# Reshaping a nanobody against a TusA family sulfurtransferase

An arginine stands among methionine, valine and leucine side chains on a helix of the target, a sulfurtransferase TusA family protein from Endobacter medicaginis. This helix and its surroundings form the site for a designed nanobody.

Target sequence: MQRMDPLLDLTAERCPMTFVRVRLALDSLPAPATLHVRLRDPQAVGNVTRSATALGCTVSAAAPRDDGDAVLTIRKPISSRQTG

Starting nanobody: QVQLVESGGGLVQAGDSLRLSCAASGRTSKYYADGWFRQALGKEREFVAVIFVRGGGKYYTDSVKGRFTISRDNAKNTVYLQMNSLKPEDTAVYYCARFFEKFTFKHLDVSWIIYWGQGTQVTVSS

Every structure and outcome here is computed, and none is measured in a lab. Numbering is sequential along each chain, not by an antibody scheme. Each round changes the parent sequence, the best nanobody so far, and the residues it touches belong to the target.

## Round 1

What do R54S, F103L, L108N and W112R do? Arg54 touches target Arg23 and Asp27; Phe103 covers Pro6, Ala25, Ser28 and Leu29; Leu108 meets Met4 and Asp5; and Trp112 lies against Met17, Arg21 and Leu24.

Result: Computed binding goes down, and the parent sequence stays. Leu103 keeps only Ala25 and Leu29. Arg112 forms a salt bridge with target Glu13, but repulsion from Arg21 may offset it.

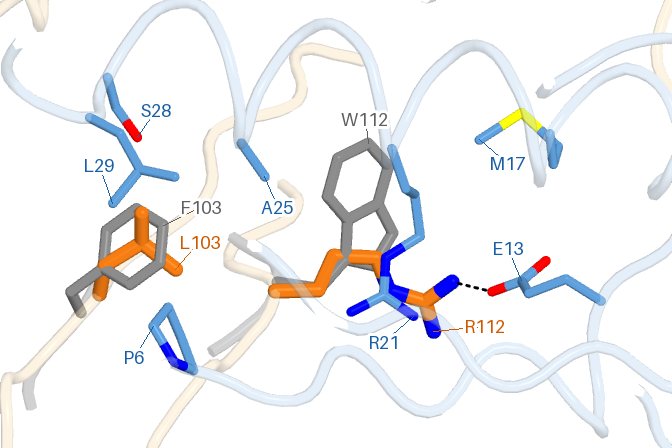
F103L and W112R near target Glu13, Arg21 and Leu29, with old side chains gray, new ones orange and target residues blue. Each close-up shows one of several predicted models, with close polar atoms joined by dashes; the description keeps to bonds found in a majority of the models.

## Round 2

How do Y32G, F52Y, G55S and Y59M fare? Phe52 rests on target Val20, Arg23 and Leu24, and Tyr59 on Phe19. The others make only glancing contact.

Result: The predicted effect is strongly negative, and no reliable complex emerges. An added hydroxyl at 52 may suit the greasy patch poorly.

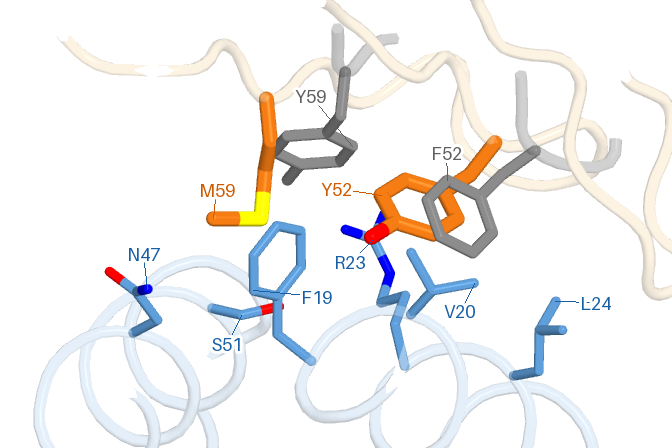
F52Y and Y59M with target Phe19, Val20, Arg23 and Leu24.

## Round 3

What about F52E, G56E and G57A? Phe52 covers target Val20, Arg23 and Leu24, while both glycines graze Arg23.

Result: Computed binding falls sharply. The nanobody cannot be placed with confidence, perhaps because burying a charge against valine and leucine is costly.

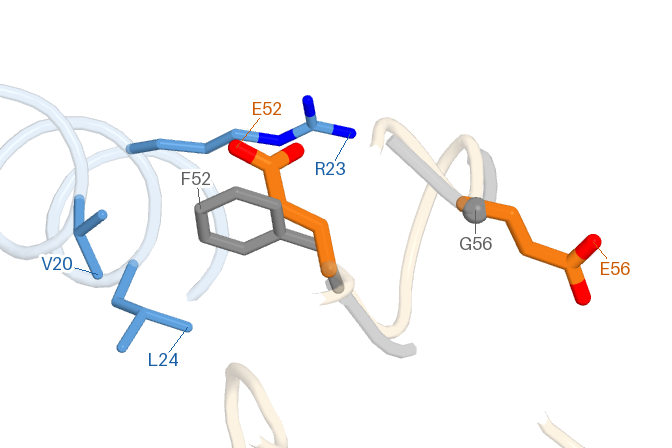
F52E and G56E laid onto the parent's pose, beside target Val20, Arg23 and Leu24.

## Round 4

What follows from F52I, F103Y, K106Y and L108V? Both phenylalanines touch the target helix, Leu108 meets Met4 and Asp5, and Lys106 has no steady partner.

Result: The modelled interface deteriorates badly. Ile52 loses target Leu24, Tyr103 keeps only Ala25, and Val108 disengages. The combined loss of packing is probably responsible.

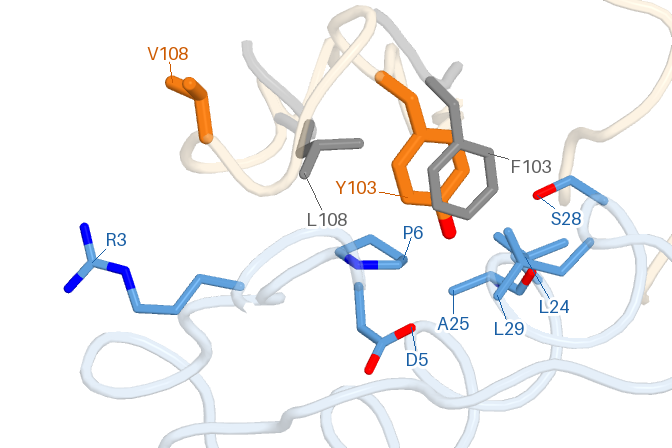
F103Y and L108V with target Asp5, Pro6 and Ala25.

## Round 5

How do F100T, E101V, F105P and H107T compare? Glu101 forms a salt bridge with target Arg21 and touches Leu24 and Ala25. The others have little or no contact.

Result: The set is predicted to be neutral and is not kept. Val101 gives up the salt bridge and rests on target Leu24 and Ser28, while new packing elsewhere may compensate.

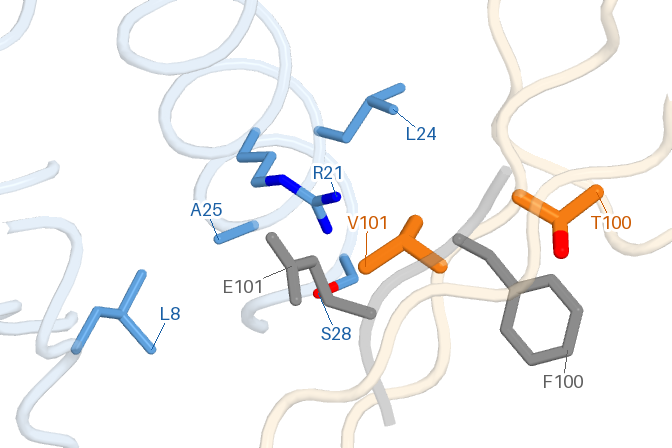
E101V and F100T with target Arg21, Leu24 and Ser28.

## Round 6

What happens with Y31D, F99D and F100D? Tyr31 lies on target Asp27 and Ser28, and both phenylalanines brush Leu24.

Result: Computed binding drops steeply. The pose shifts, and Asp99 replaces Glu101 in the salt bridge to target Arg21. Asp31 sits near target Asp27, which likely repels it.

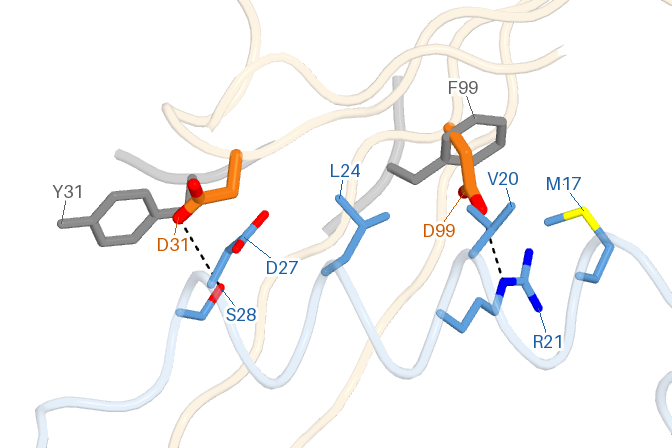
Y31D and F99D with target Arg21, Leu24 and Asp27.

## Round 7

What do R54S, E101V and F103Y bring? Arg54 has a backbone hydrogen bond with target Arg23, Glu101 pairs with Arg21, and Phe103 covers the patch around Leu29.

Result: The predicted effect is negative. Tyr103 hydrogen-bonds to target Ser28 and the Ala25 backbone, apparently too little to repay the lost bonds to both arginines.

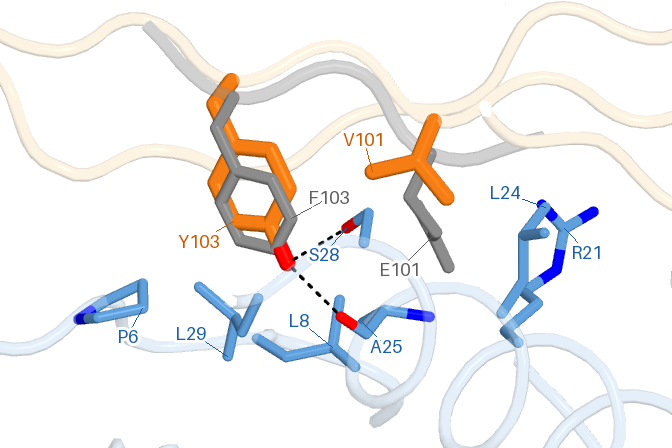
F103Y and E101V with target Arg21, Ala25 and Ser28.

## Round 8

How do F52I, R54E, L108N and V110I fare? Phe52 and Arg54 touch the target helix around Arg23, Leu108 meets Met4 and Asp5, and Val110 grazes Leu8.

Result: Computed binding goes up, and this becomes the parent sequence. Asn108 hydrogen-bonds to the target Met4 backbone, the larger Ile110 reaches Pro6 and Leu29, and Glu54 retains the backbone bond to Arg23. These gains plausibly outweigh reduced packing on Leu24, though no change is isolated.

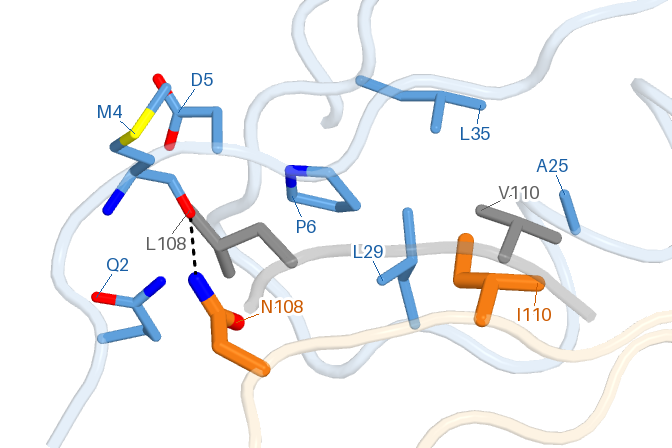
L108N and V110I near target Met4, Pro6 and Leu29, with the old binder laid onto the new pose.

## Round 9

What about V50M, E54W, E101W and I110G? The old residues contact target Val20, Arg23, Arg21, and Pro6 with Leu29, respectively.

Result: The set is predicted to be highly deleterious. The pose shifts, Trp101 occupies the patch that Gly110 vacates, and the bonds to target Arg21, Arg23 and Met4 vanish. Bulk seems a poor substitute for them.

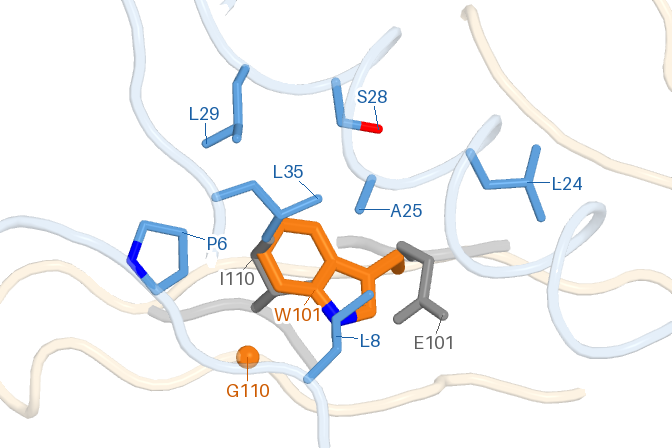
E101W and I110G with target Pro6, Leu8, Ala25 and Leu29.

## Round 10

What follows from Y31N, F103Y and W112G? Tyr31 touches target Asp27, Phe103 spans Ser28 to Pro30, and Trp112 leans on Met17 and Arg21.

Result: The modelled interface improves, and all three changes carry forward. Asn31 hydrogen-bonds to the target Leu24 backbone, and Tyr103 keeps the same partners. Binder Phe37 and Val50 now reach Met17, possibly because removing the tryptophan makes room.

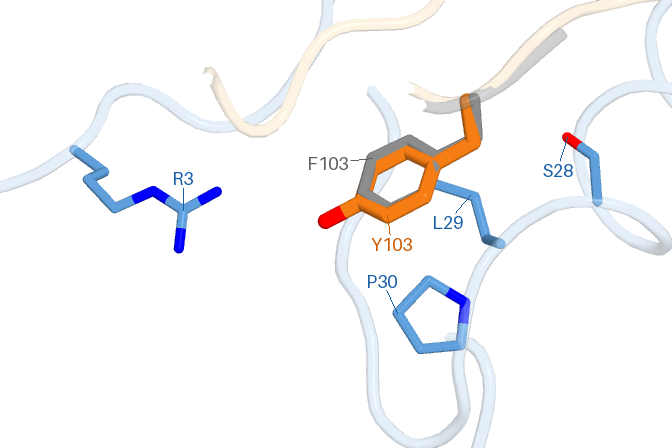
F103Y with target Ser28, Leu29 and Pro30.

## Round 11

What do N31Y, E101Y, F105Y and I110W do? Asn31 bonds to target Leu24, Glu101 pairs with Arg21, Ile110 touches Pro6 and Ala25, and Phe105 has no steady partner.

Result: Computed binding goes far down. The new rings pack widely, and Tyr101 hydrogen-bonds to target Arg21, but this probably cannot replace the salt bridge and the Leu24 backbone bond.

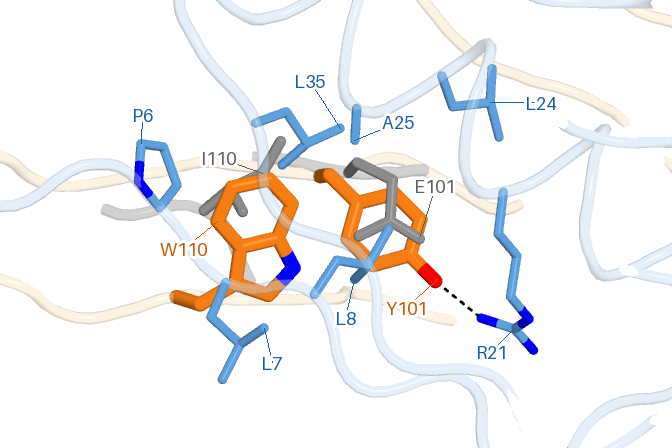
E101Y and I110W with target Pro6, Leu8 and Arg21.

## Round 12

How do N31G, A33G and K106R compare? Asn31 bonds to target Leu24, Ala33 skims Val20 and Leu24, and Lys106 makes no lasting contact.

Result: The predicted effect is severely negative, with no dependable pose. Glycine cannot supply asparagine's side-chain bond, and two glycines may loosen the first binding loop, CDR1.

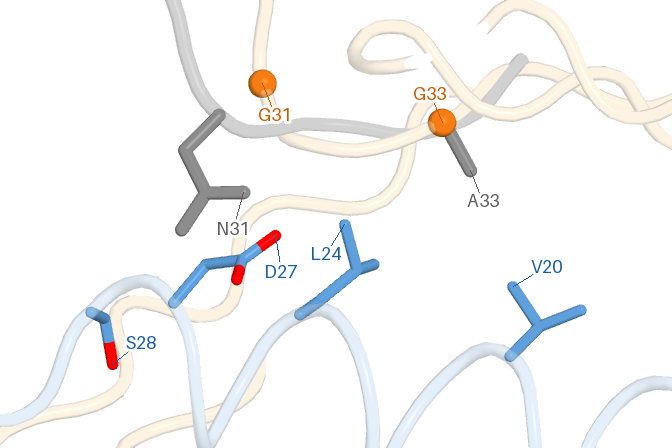
N31G and A33G laid onto the parent's pose, near target Val20 and Leu24.

## Round 13

What happens with Y59F, Y103K and K106Y? Tyr59 covers target Pro16, Phe19 and Val20, Tyr103 spans Ser28 to Pro30, and Lys106 lacks a partner.

Result: The modelled interface deteriorates greatly. Phe59 keeps the same contacts and Tyr106 finds none, while Lys103 lets go of the target. Losing the ring at 103 is the likeliest cause.

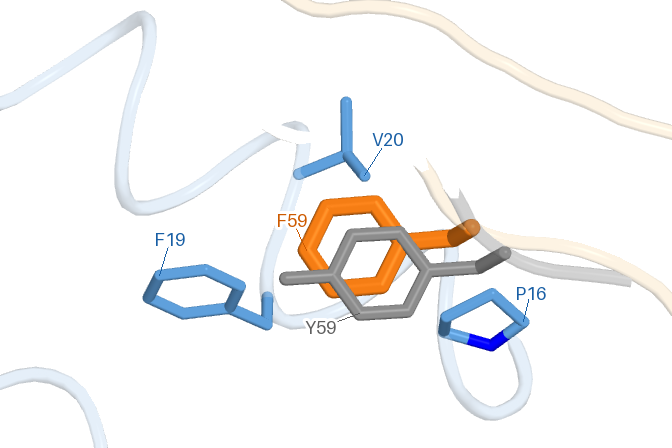
Y59F with target Pro16, Phe19 and Val20.

## Round 14

What do I52L, N108M and D109F bring? Ile52 touches target Val20, Asn108 bonds to the Met4 backbone, and Asp109 grazes Pro6.

Result: Computed binding falls heavily. Leu52 moves onto target Arg23 and Leu24, and Met108 merely rests against Met4. Hydrogen bonds from binder positions 31, 54 and 108 disappear, which may explain the drop.

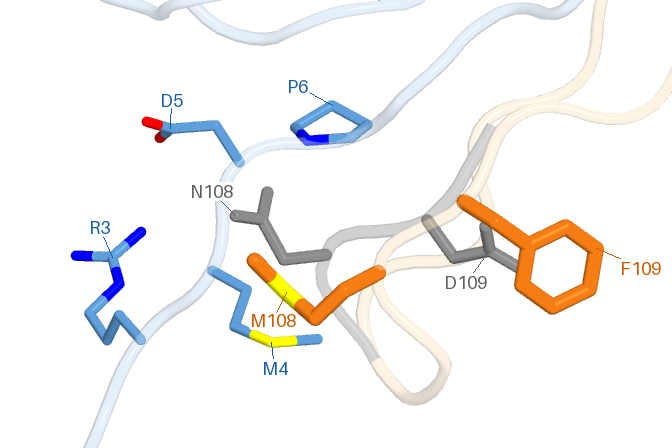
N108M and D109F with target Met4, Asp5 and Pro6.

## Round 15

What about E101S, N108F and I110M? Glu101 pairs with target Arg21, Asn108 bonds to Met4, and Ile110 sits on Pro6 and Ala25.

Result: These changes are predicted to be strongly deleterious. Met110 adds target Leu8 and Leu29, and Ser101 bonds to the Ala25 backbone. The missing salt bridge and Met4 bond presumably matter more.

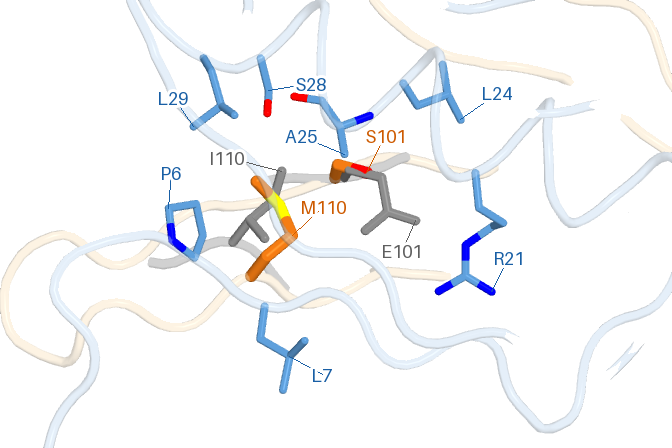
I110M and E101S with target Pro6, Arg21, Ala25 and Leu29.

## Round 16

How do K58T, E101V, K106E and G112R fare? Glu101 pairs with target Arg21, which Gly112 just brushes. Neither lysine has a steady contact.

Result: Computed binding goes down sharply. Arg112 pairs with target Glu13 but crowds Arg21, whose charge Val101 cannot balance. Repulsion is a plausible cause, along with the lost bond from binder Asn31.

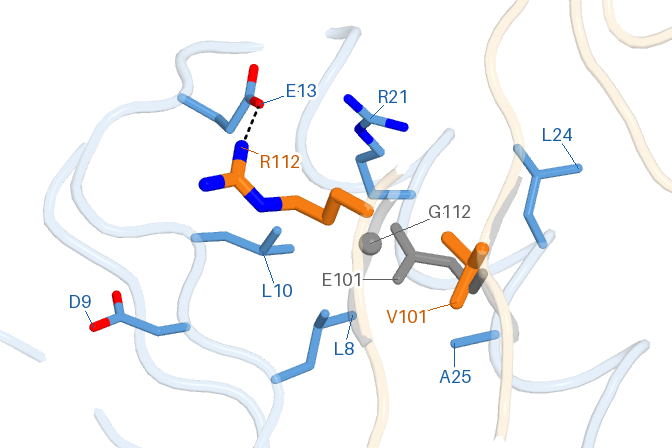
E101V and G112R with target Glu13 and Arg21.

## Round 17

What follows from N31D, Y32F, Y59F and H107D? Asn31 bonds to target Leu24, Tyr32 grazes it, Tyr59 covers Pro16, Phe19 and Val20, and His107 has no regular partner.

Result: The modelled interface deteriorates. Phe59 loses target Val20, and Asp31 trades the hydrogen bond for a probably repulsive approach to Asp27, as seen in round 6.

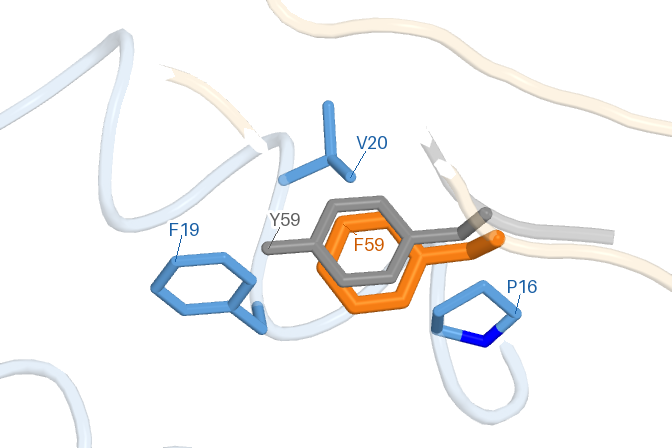
Y59F beside target Pro16, Phe19 and Val20.

## Round 18

What do I52F, E54R, Y103L and G112R do? Ile52 touches target Val20, Glu54 bonds to Arg23, Tyr103 spans Ser28 to Pro30, and Gly112 skims Arg21.

Result: The predicted effect is very negative. The pose shifts, Leu103 nearly loses contact, and Arg112 reaches target Glu13. Since Phe52 and Arg54 regain their original contacts, the other two changes are likelier causes.

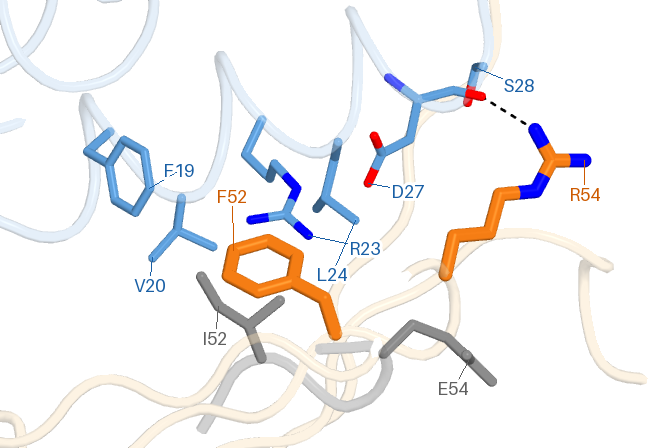
I52F and E54R with target Val20, Arg23, Leu24 and Asp27.

## Round 19

What happens with N31W, I52Y and N108W? The asparagines bond to the target backbone at Leu24 and Met4, and Ile52 rests on Val20.

Result: Computed binding plunges, and no trustworthy pose is found. The large rings may not fit, though there are no contacts to confirm this.

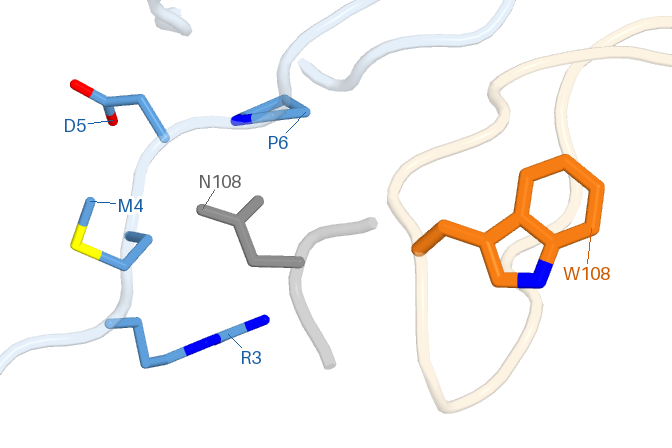
N108W laid onto the parent's pose, near target Met4, Asp5 and Pro6.

## What does this target want from a binder?

The best design comes from round 10 and carries Y31N, F52I, R54E, F103Y, L108N, V110I and W112G. Its interface is modelled with confidence, and its computed binding is far above that of the start.

Final nanobody: QVQLVESGGGLVQAGDSLRLSCAASGRTSKNYADGWFRQALGKEREFVAVIIVEGGGKYYTDSVKGRFTISRDNAKNTVYLQMNSLKPEDTAVYYCARFFEKYTFKHNDISGIIYWGQGTQVTVSS

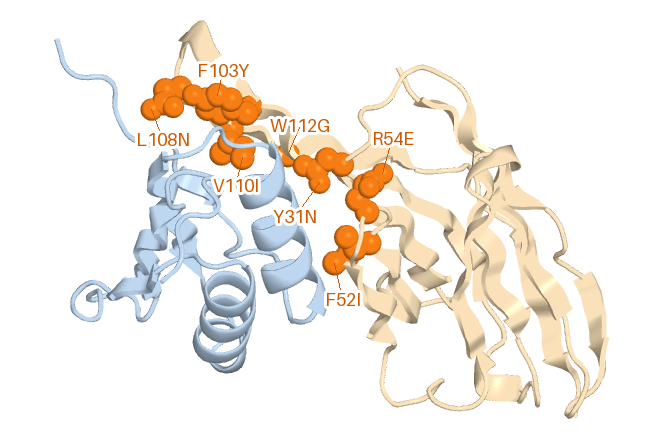
The final complex, with the target pale blue, the binder pale orange and side chains that differ from the start as orange spheres.

The predictions favor a hydrophobic surface over target Pro16, Met17, Phe19 and Val20, supplied by binder Phe37, Phe47, Val50, Ile52, Tyr59 and Phe99. They also favor an aromatic ring at 103 against target Ser28 to Pro30, and isoleucine at 110 against Pro6 and Ala25.

Polar contacts surround this packing. Binder Asn31 and Asn108 bond to the target backbone, Glu54 keeps a backbone bond to Arg23, and Glu101 pairs with Arg21, although one neutral variant manages without that salt bridge.

The predictions disfavor sets with aspartate at 31, tyrosine or glutamate at 52, a nonaromatic residue at 103, arginine at 112, or bulky side chains in place of the polar anchors. Because changes always come in groups, each of these preferences remains an inference.